User: The target is a transglutaminase-like domain-containing protein from Desulfovibrionales.

Target sequence: MHFKKQCFTAAMEVASESDSCTVVHGWIPGDEGWFVHAWVEIDAGEGEIGVYDLTLSNHPFRQPTYYEQTGATPERSKRYDRVDFFTRIAETGGFGPFDKEFFFAETSVNDPLEIIYSHKD

Starting minibinder: SSKKEAISELMKFALKVYKTSDDEELRKLADRLLRLILKYMAEGGESSEEQIREIYEVARELKERLQ

A model of the two together, with the target as the first chain:
Amino acid sequence: MHFKKQCFTAAMEVASESDSCTVVHGWIPGDEGWFVHAWVEIDAGEGEIGVYDLTLSNHPFRQPTYYEQTGATPERSKRYDRVDFFTRIAETGGFGPFDKEFFFAETSVNDPLEIIYSHKD
Amino acid sequence: SSKKEAISELMKFALKVYKTSDDEELRKLADRLLRLILKYMAEGGESSEEQIREIYEVARELKERLQ
Repeated sequence: MHFKKQCFTAAMEVASESDSCTVVHGWIPGDEGWFVHAWVEIDAGEGEIGVYDLTLSNHPFRQPTYYEQTGATPERSKRYDRVDFFTRIAETGGFGPFDKEFFFAETSVNDPLEIIYSHKD
Repeated sequence: SSKKEAISELMKFALKVYKTSDDEELRKLADRLLRLILKYMAEGGESSEEQIREIYEVARELKERLQ
């Protein structure tokens, strides 16, 4: 996908236009291994969460649908509220990814959890 | 490098005001400054001189209101 870095910019654009949101960066399983992606979750009320991923659609997904379609998981994701997200932008000069131990590469052949939590002497 | 550092400092300033102010008009002005900076960053320095001027004008107004 020639828009890999565009997902971080797209998430920033949604976050900047929202009063309240959660920006999510996460590892997604793909055909050629895992890759880091970005999207935004906005509370739609009544326990419903809308997921905005402008690289895929101009319309929100229901949260279960988005996670099922992309293979995203909470365990392979980092969440930033709006203020935290903007703070990270100011500190780094970019739109993500931020937690470099967690987002150790753009892609991974192996499940990133096996790499992230590997503590061997 | 110095332009990136100046933008980073303006963004940190706006965030500080946004997080700590109890004045709704100051918070709105800080949020406007944040959005302008983010748009400038997203366009990779291809922004017009008018956009840069607006960033500094809003930053100046915000500083003046804080005294």

Reply: All structures and outcomes here are computed predictions rather than measurements, so real binding may differ.

User: In the first trial, what does the binder edit L38M do to affinity?

Reply: It reduces predicted affinity, so the starting design remains the reference. L38, on the binder's second helix, rests against target M12, F86 and I89. Methionine trades I89 for target S16, while binder Y18 gains a hydrogen bond to target R82. Branched leucine probably fills this hydrophobic patch better.

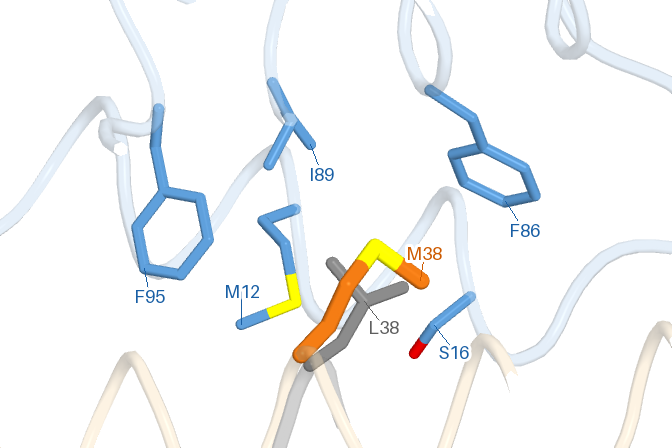
L38M, with the old side chain gray, the new one orange, and target M12, S16, F86, I89 and F95 blue. Only one of the repeated predictions is pictured each time, with dashes for its possible hydrogen bonds; the text follows the consensus of the predictions, so the two can differ.

User: Is the A42L version a better binder than the reference?

Reply: No, it is predicted to be much poorer. A42, on the second helix, touches target F95. Leucine instead meets target T9, M12 and E13, and binder R35 gains a hydrogen bond to the backbone of target S18. Leaving F95 and putting a greasy group beside charged E13 may be the cost.

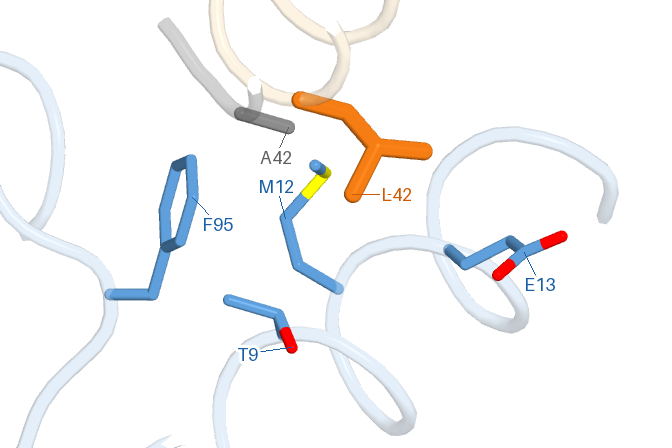
A42L beside target T9, M12, E13 and F95.

User: Give a verdict on L38K: tighter, looser, or the same binding?

Reply: Far looser, by prediction. Leucine lies against target M12, F86 and I89, whereas the lysine variant cannot be placed reliably on the target. There are no new contacts to interpret, but burying a charge among those nonpolar side chains is likely to be costly.

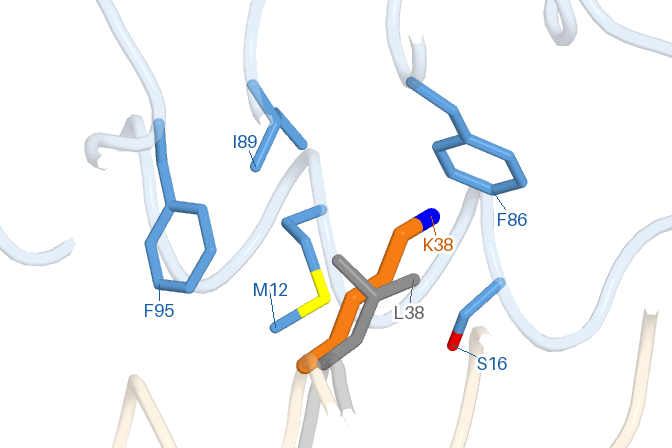
L38K laid onto the reference pose, with target M12, S16, F86, I89 and F95.

User: Tell me whether the A42M variant gains or loses affinity.

Reply: It is expected to lose a great deal. Like leucine, methionine gives up alanine's contact with target F95 and reaches T9, M12 and E13. Flexibility apparently doesn't rescue a longer side chain that offers nothing to the charge on E13.

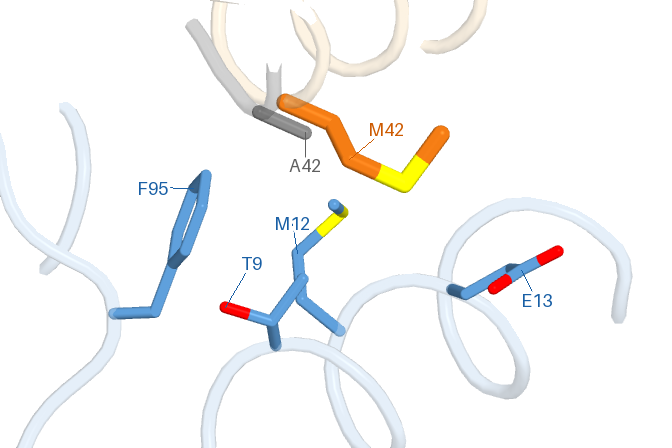
A42M near target T9, M12, E13 and F95.

User: Does R35K improve complementarity at the interface?

Reply: Yes, modelled binding improves, and this variant becomes the reference. R35, on the second helix, hydrogen-bonds to the backbone of target S16 but lies close to target R82, another positive charge. Lysine simply rests against S16 and avoids that close approach in this structure. Reduced repulsion may outweigh the lost hydrogen bond.

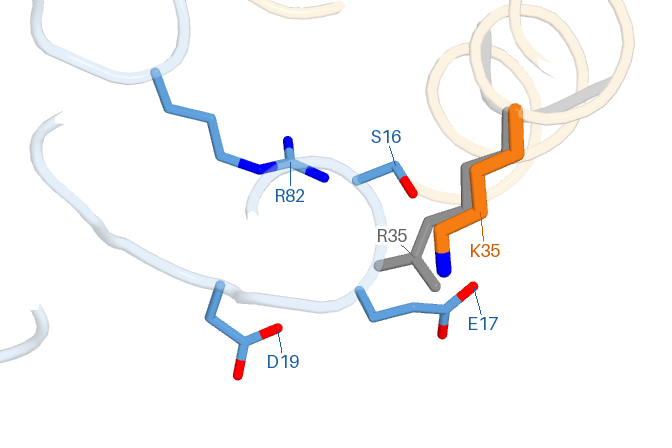
R35K with target S16, E17, D19 and R82.

User: What does S8Y do to affinity?

Reply: It lowers computed affinity. S8, on the binder's first helix, hydrogen-bonds to the backbone of target A90. Tyrosine loses that bond and leans on target G93. A loop glycine probably offers too little surface to reward so large a ring.

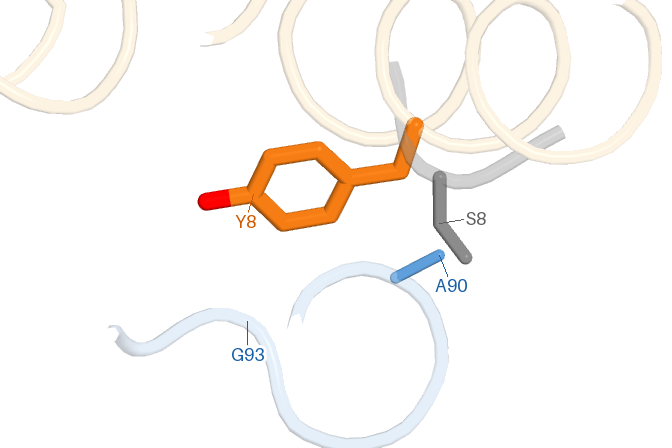
S8Y beside target A90 and G93.

User: Does M41Y make a better binder than the reference?

Reply: No, a far poorer one in the prediction. M41, on the second helix, spans target I89, G93 and F95, where a helix gives way to a loop. Tyrosine keeps I89 and F95 but loses G93, and binder K35 leaves target S16. A rigid ring seems unable to follow this surface as methionine does.

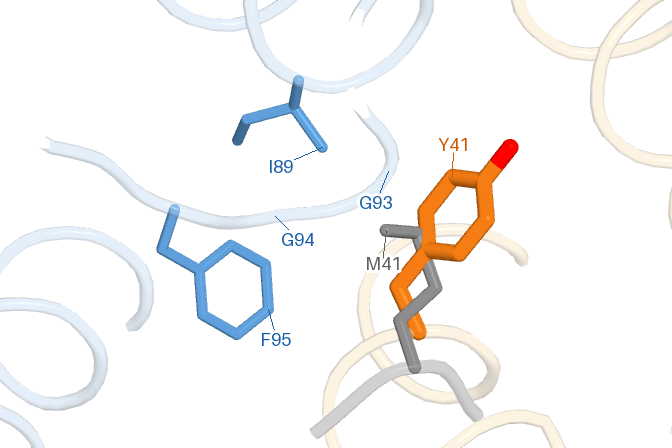
M41Y with target I89, G93, G94 and F95.

User: Is binding tighter, looser or the same with Y18H?

Reply: Looser, as modelled. Y18, on the first helix, covers target V83, while histidine finds no lasting contact. Binder K19 also loses V83. Elsewhere, binder L34 gains target F86, and binder K35 exchanges target S16 for a salt bridge with E17. Those gains apparently don't make up for uncovering the hydrophobic valine.

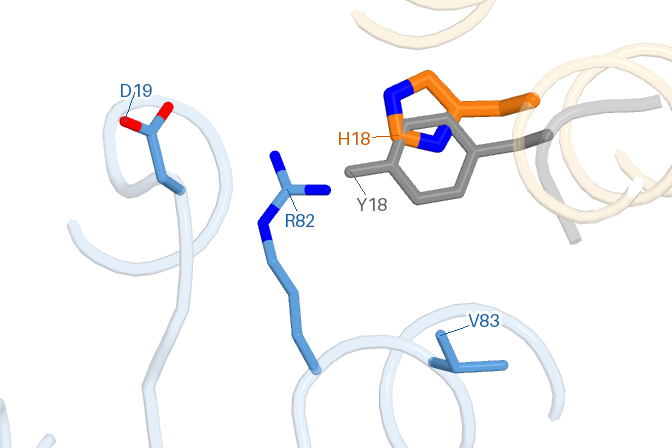
Y18H near target D19, R82 and V83.

User: Does the M41L variant gain or lose affinity?

Reply: It loses predicted affinity. Of methionine's partners, target I89, G93 and F95, leucine retains only F95. Both side chains are hydrophobic, so the difference probably lies in methionine's longer, unbranched reach.

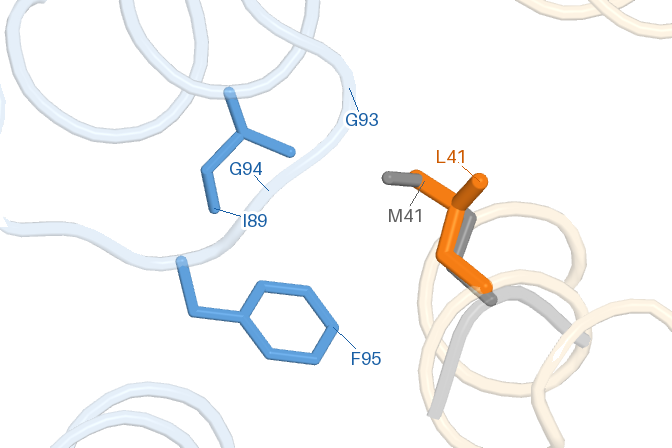
M41L beside target I89, G93, G94 and F95.

User: Does M11W improve the fit at the interface?

Reply: No, computed binding worsens sharply. M11, on the first helix, sits against target F86, I89 and A90, and tryptophan does too. Around it, however, binder S8 and K12 lose their hold on target A90, and binder L38 loses target I89. Binder Y18 gains a hydrogen bond to target R82 and binder L34 reaches target F86, but the bulky indole may wedge its nearer neighbours away.

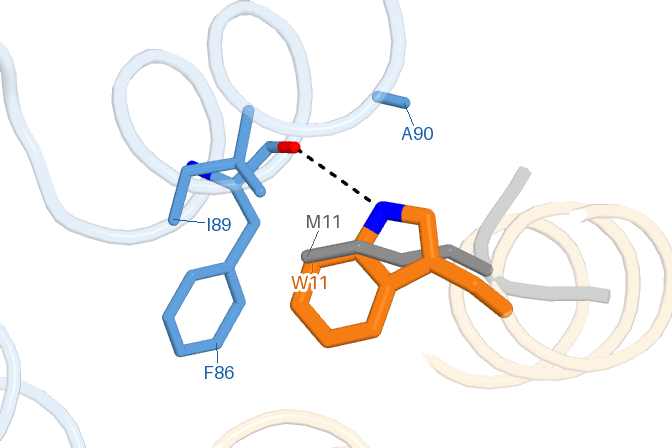
M11W with target F86, I89 and A90.

User: How does K35G affect affinity?

Reply: It is predicted to reduce it greatly. Lysine touches target S16, but with glycine no dependable bound arrangement emerges. Glycine removes the side chain and tends to destabilize helices, and either effect could contribute.

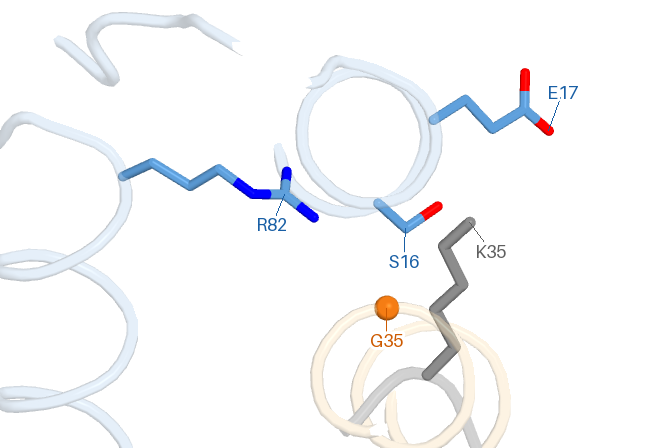
K35G near target S16, E17 and R82.

User: Is the M41F version a better binder than the reference?

Reply: No, it is expected to be much weaker. Phenylalanine keeps target F95 but loses I89 and G93, and binder K35 comes off target S16. Since tyrosine also fares badly here, the trouble is more likely the ring's shape than tyrosine's hydroxyl.

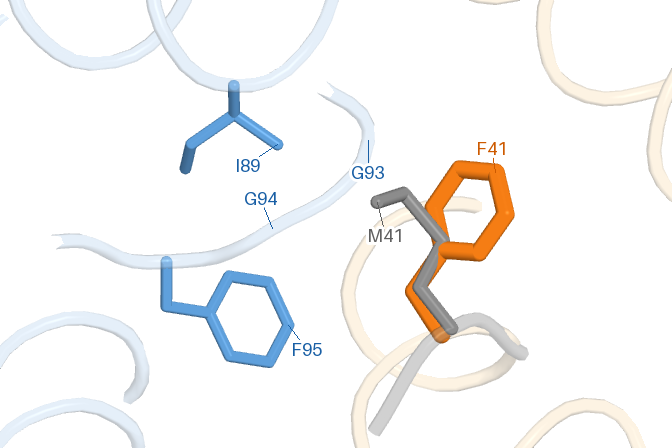
M41F alongside target I89, G93, G94 and F95.

User: What is the verdict on L15F: tighter, looser, or the same?

Reply: Much looser, according to the prediction. In the reference, L15 on the first helix nestles against target F86 and T87. With phenylalanine, the binder's placement becomes uncertain. The ring may be too large for the space against the target helix, though no reliable contacts confirm this.

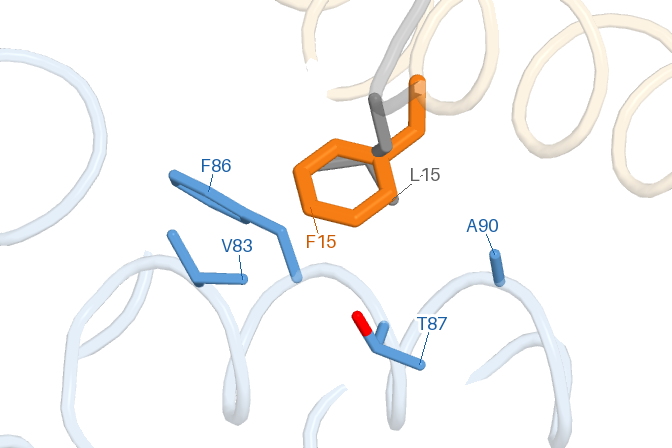
L15F with target V83, F86, T87 and A90.

User: Tell me whether M11F gains or loses affinity.

Reply: It gains predicted affinity and joins R35K in the reference. Phenylalanine keeps methionine's contacts with target F86, I89 and A90. Binder Y18 gains a hydrogen bond to target R82 and binder L34 meets target F86, while binder S8 loses its bond to the target A90 backbone.

Tryptophan causes those shifts too, but phenylalanine preserves binder K12 against target A90 and binder L38 against target I89. A single ring plausibly fills the space without displacing those neighbours.

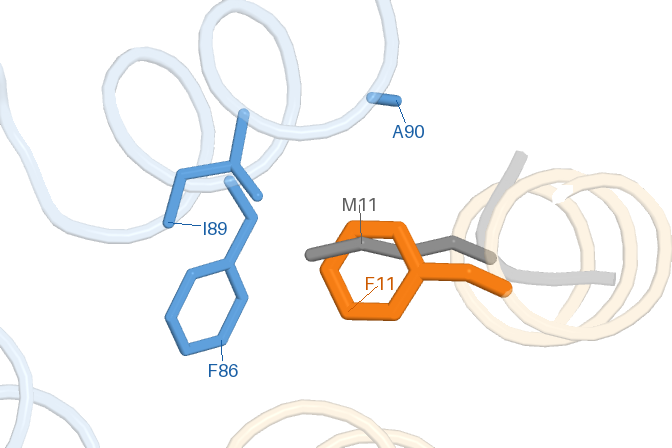
M11F beside target F86, I89 and A90.

User: Does L34K improve complementarity with the target?

Reply: No, modelled binding becomes far worse. Lysine keeps this second-helix position in contact with target F86 but brings a positive charge near target R82. Binder Y18 loses target R82 and V83, and binder L15 loses target T87. Repulsion probably unsettles the area by more than a new salt bridge from binder K35 to target E17 can repay.

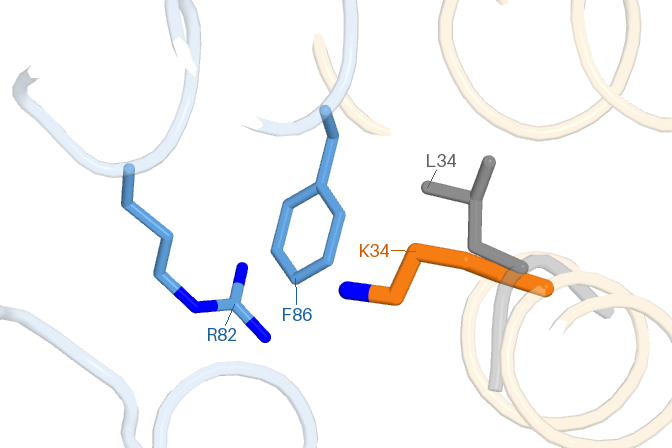
L34K near target R82 and F86.

User: What does K39Q do to affinity?

Reply: It leaves expected affinity about the same, so the edit isn't carried forward. K39, on the second helix, has no persistent target partner, and glutamine only grazes target E13. The position seems too peripheral for this edit to matter.

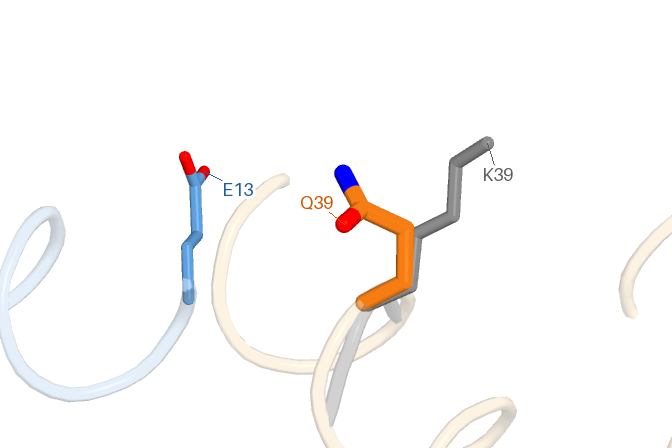
K39Q with target E13.

User: Is the A42K version a better binder than the reference?

Reply: No, they are predicted to be roughly on par, and A42 stays. Lysine leaves target F95 for T9, M12 and E13, as leucine and methionine do on the starting design, but it also forms a salt bridge with E13. That pairing may offset the cost of a longer side chain.

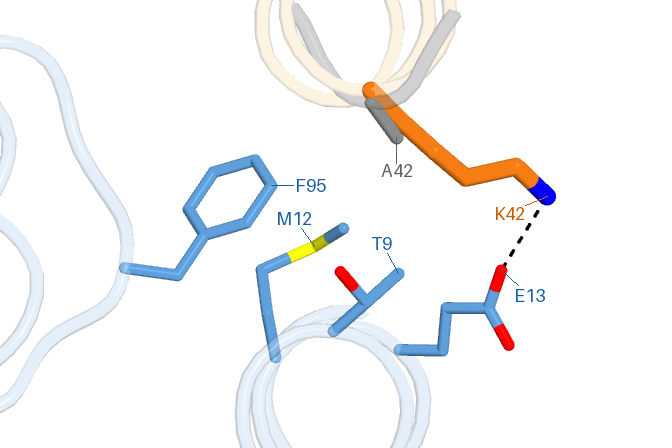
A42K alongside target T9, M12, E13 and F95.

User: Give a verdict on D31W: tighter, looser, or the same?

Reply: Far looser, as computed. D31, on the second helix, forms a salt bridge with target R82. Tryptophan instead lies across target S16, R82 and F86, and binder L34 loses F86. The added surface appears to be a poor substitute for the charge pair and the leucine's packing.

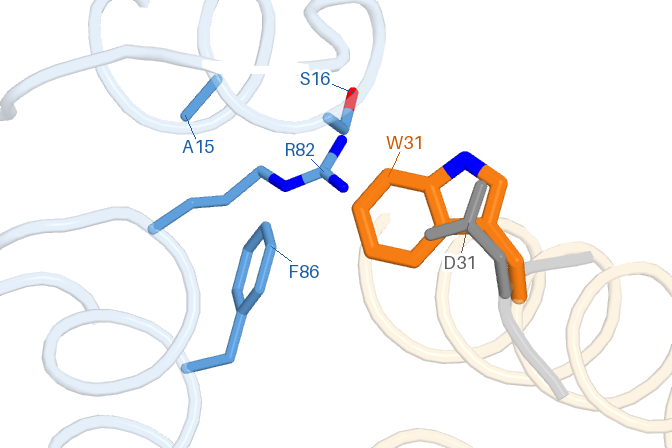
D31W with target A15, S16, R82 and F86.

User: Which design is best overall?

Reply: The one carrying R35K and M11F. It is predicted to bind far better than the start, with a confidently modelled interface.

Final sequence: SSKKEAISELFKFALKVYKTSDDEELRKLADRLLKLILKYMAEGGESSEEQIREIYEVARELKERLQ

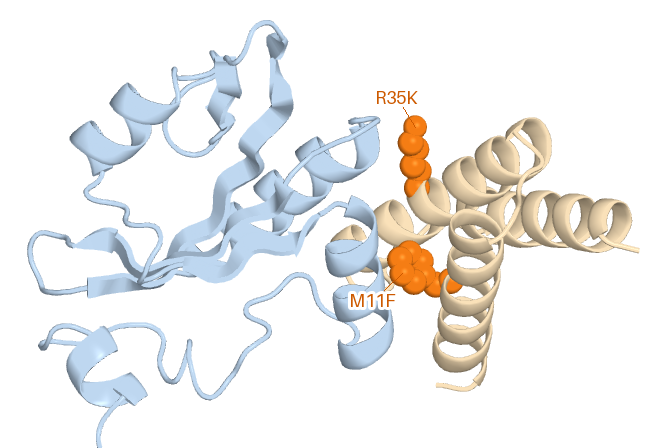
The whole final complex, with the target pale blue, the binder pale orange, and the side chains changed by M11F and R35K as orange spheres.

User: What does this target want from a binder?

Reply: The predictions favor a closely fitted hydrophobic face over target F86, I89 and A90, extending to M12 and F95. Binder F11, L15, L34, L38 and M41 supply it, and shape matters. Position 11 does best with phenylalanine, 15, 34 and 38 with leucine, and 41 with long, flexible methionine. Tryptophan at 11, phenylalanine at 15, rings at 41 and lysine at 34 or 38 are strongly disfavored.

Around that face, they favor partners for target R82 and V83: acidic binder D31 for the salt bridge, and binder Y18 to hydrogen-bond with R82 while covering V83 alongside binder K19. At binder position 35, lysine is preferred to arginine and strongly to glycine, although it lies near target R82 in the final complex, so any relief of repulsion is probably partial.

At the edges, the predictions favor keeping binder S8 and A42 small. Lysine, which can pair with target E13, is tolerated at 42, but long nonpolar side chains there and tyrosine at 8 are best avoided.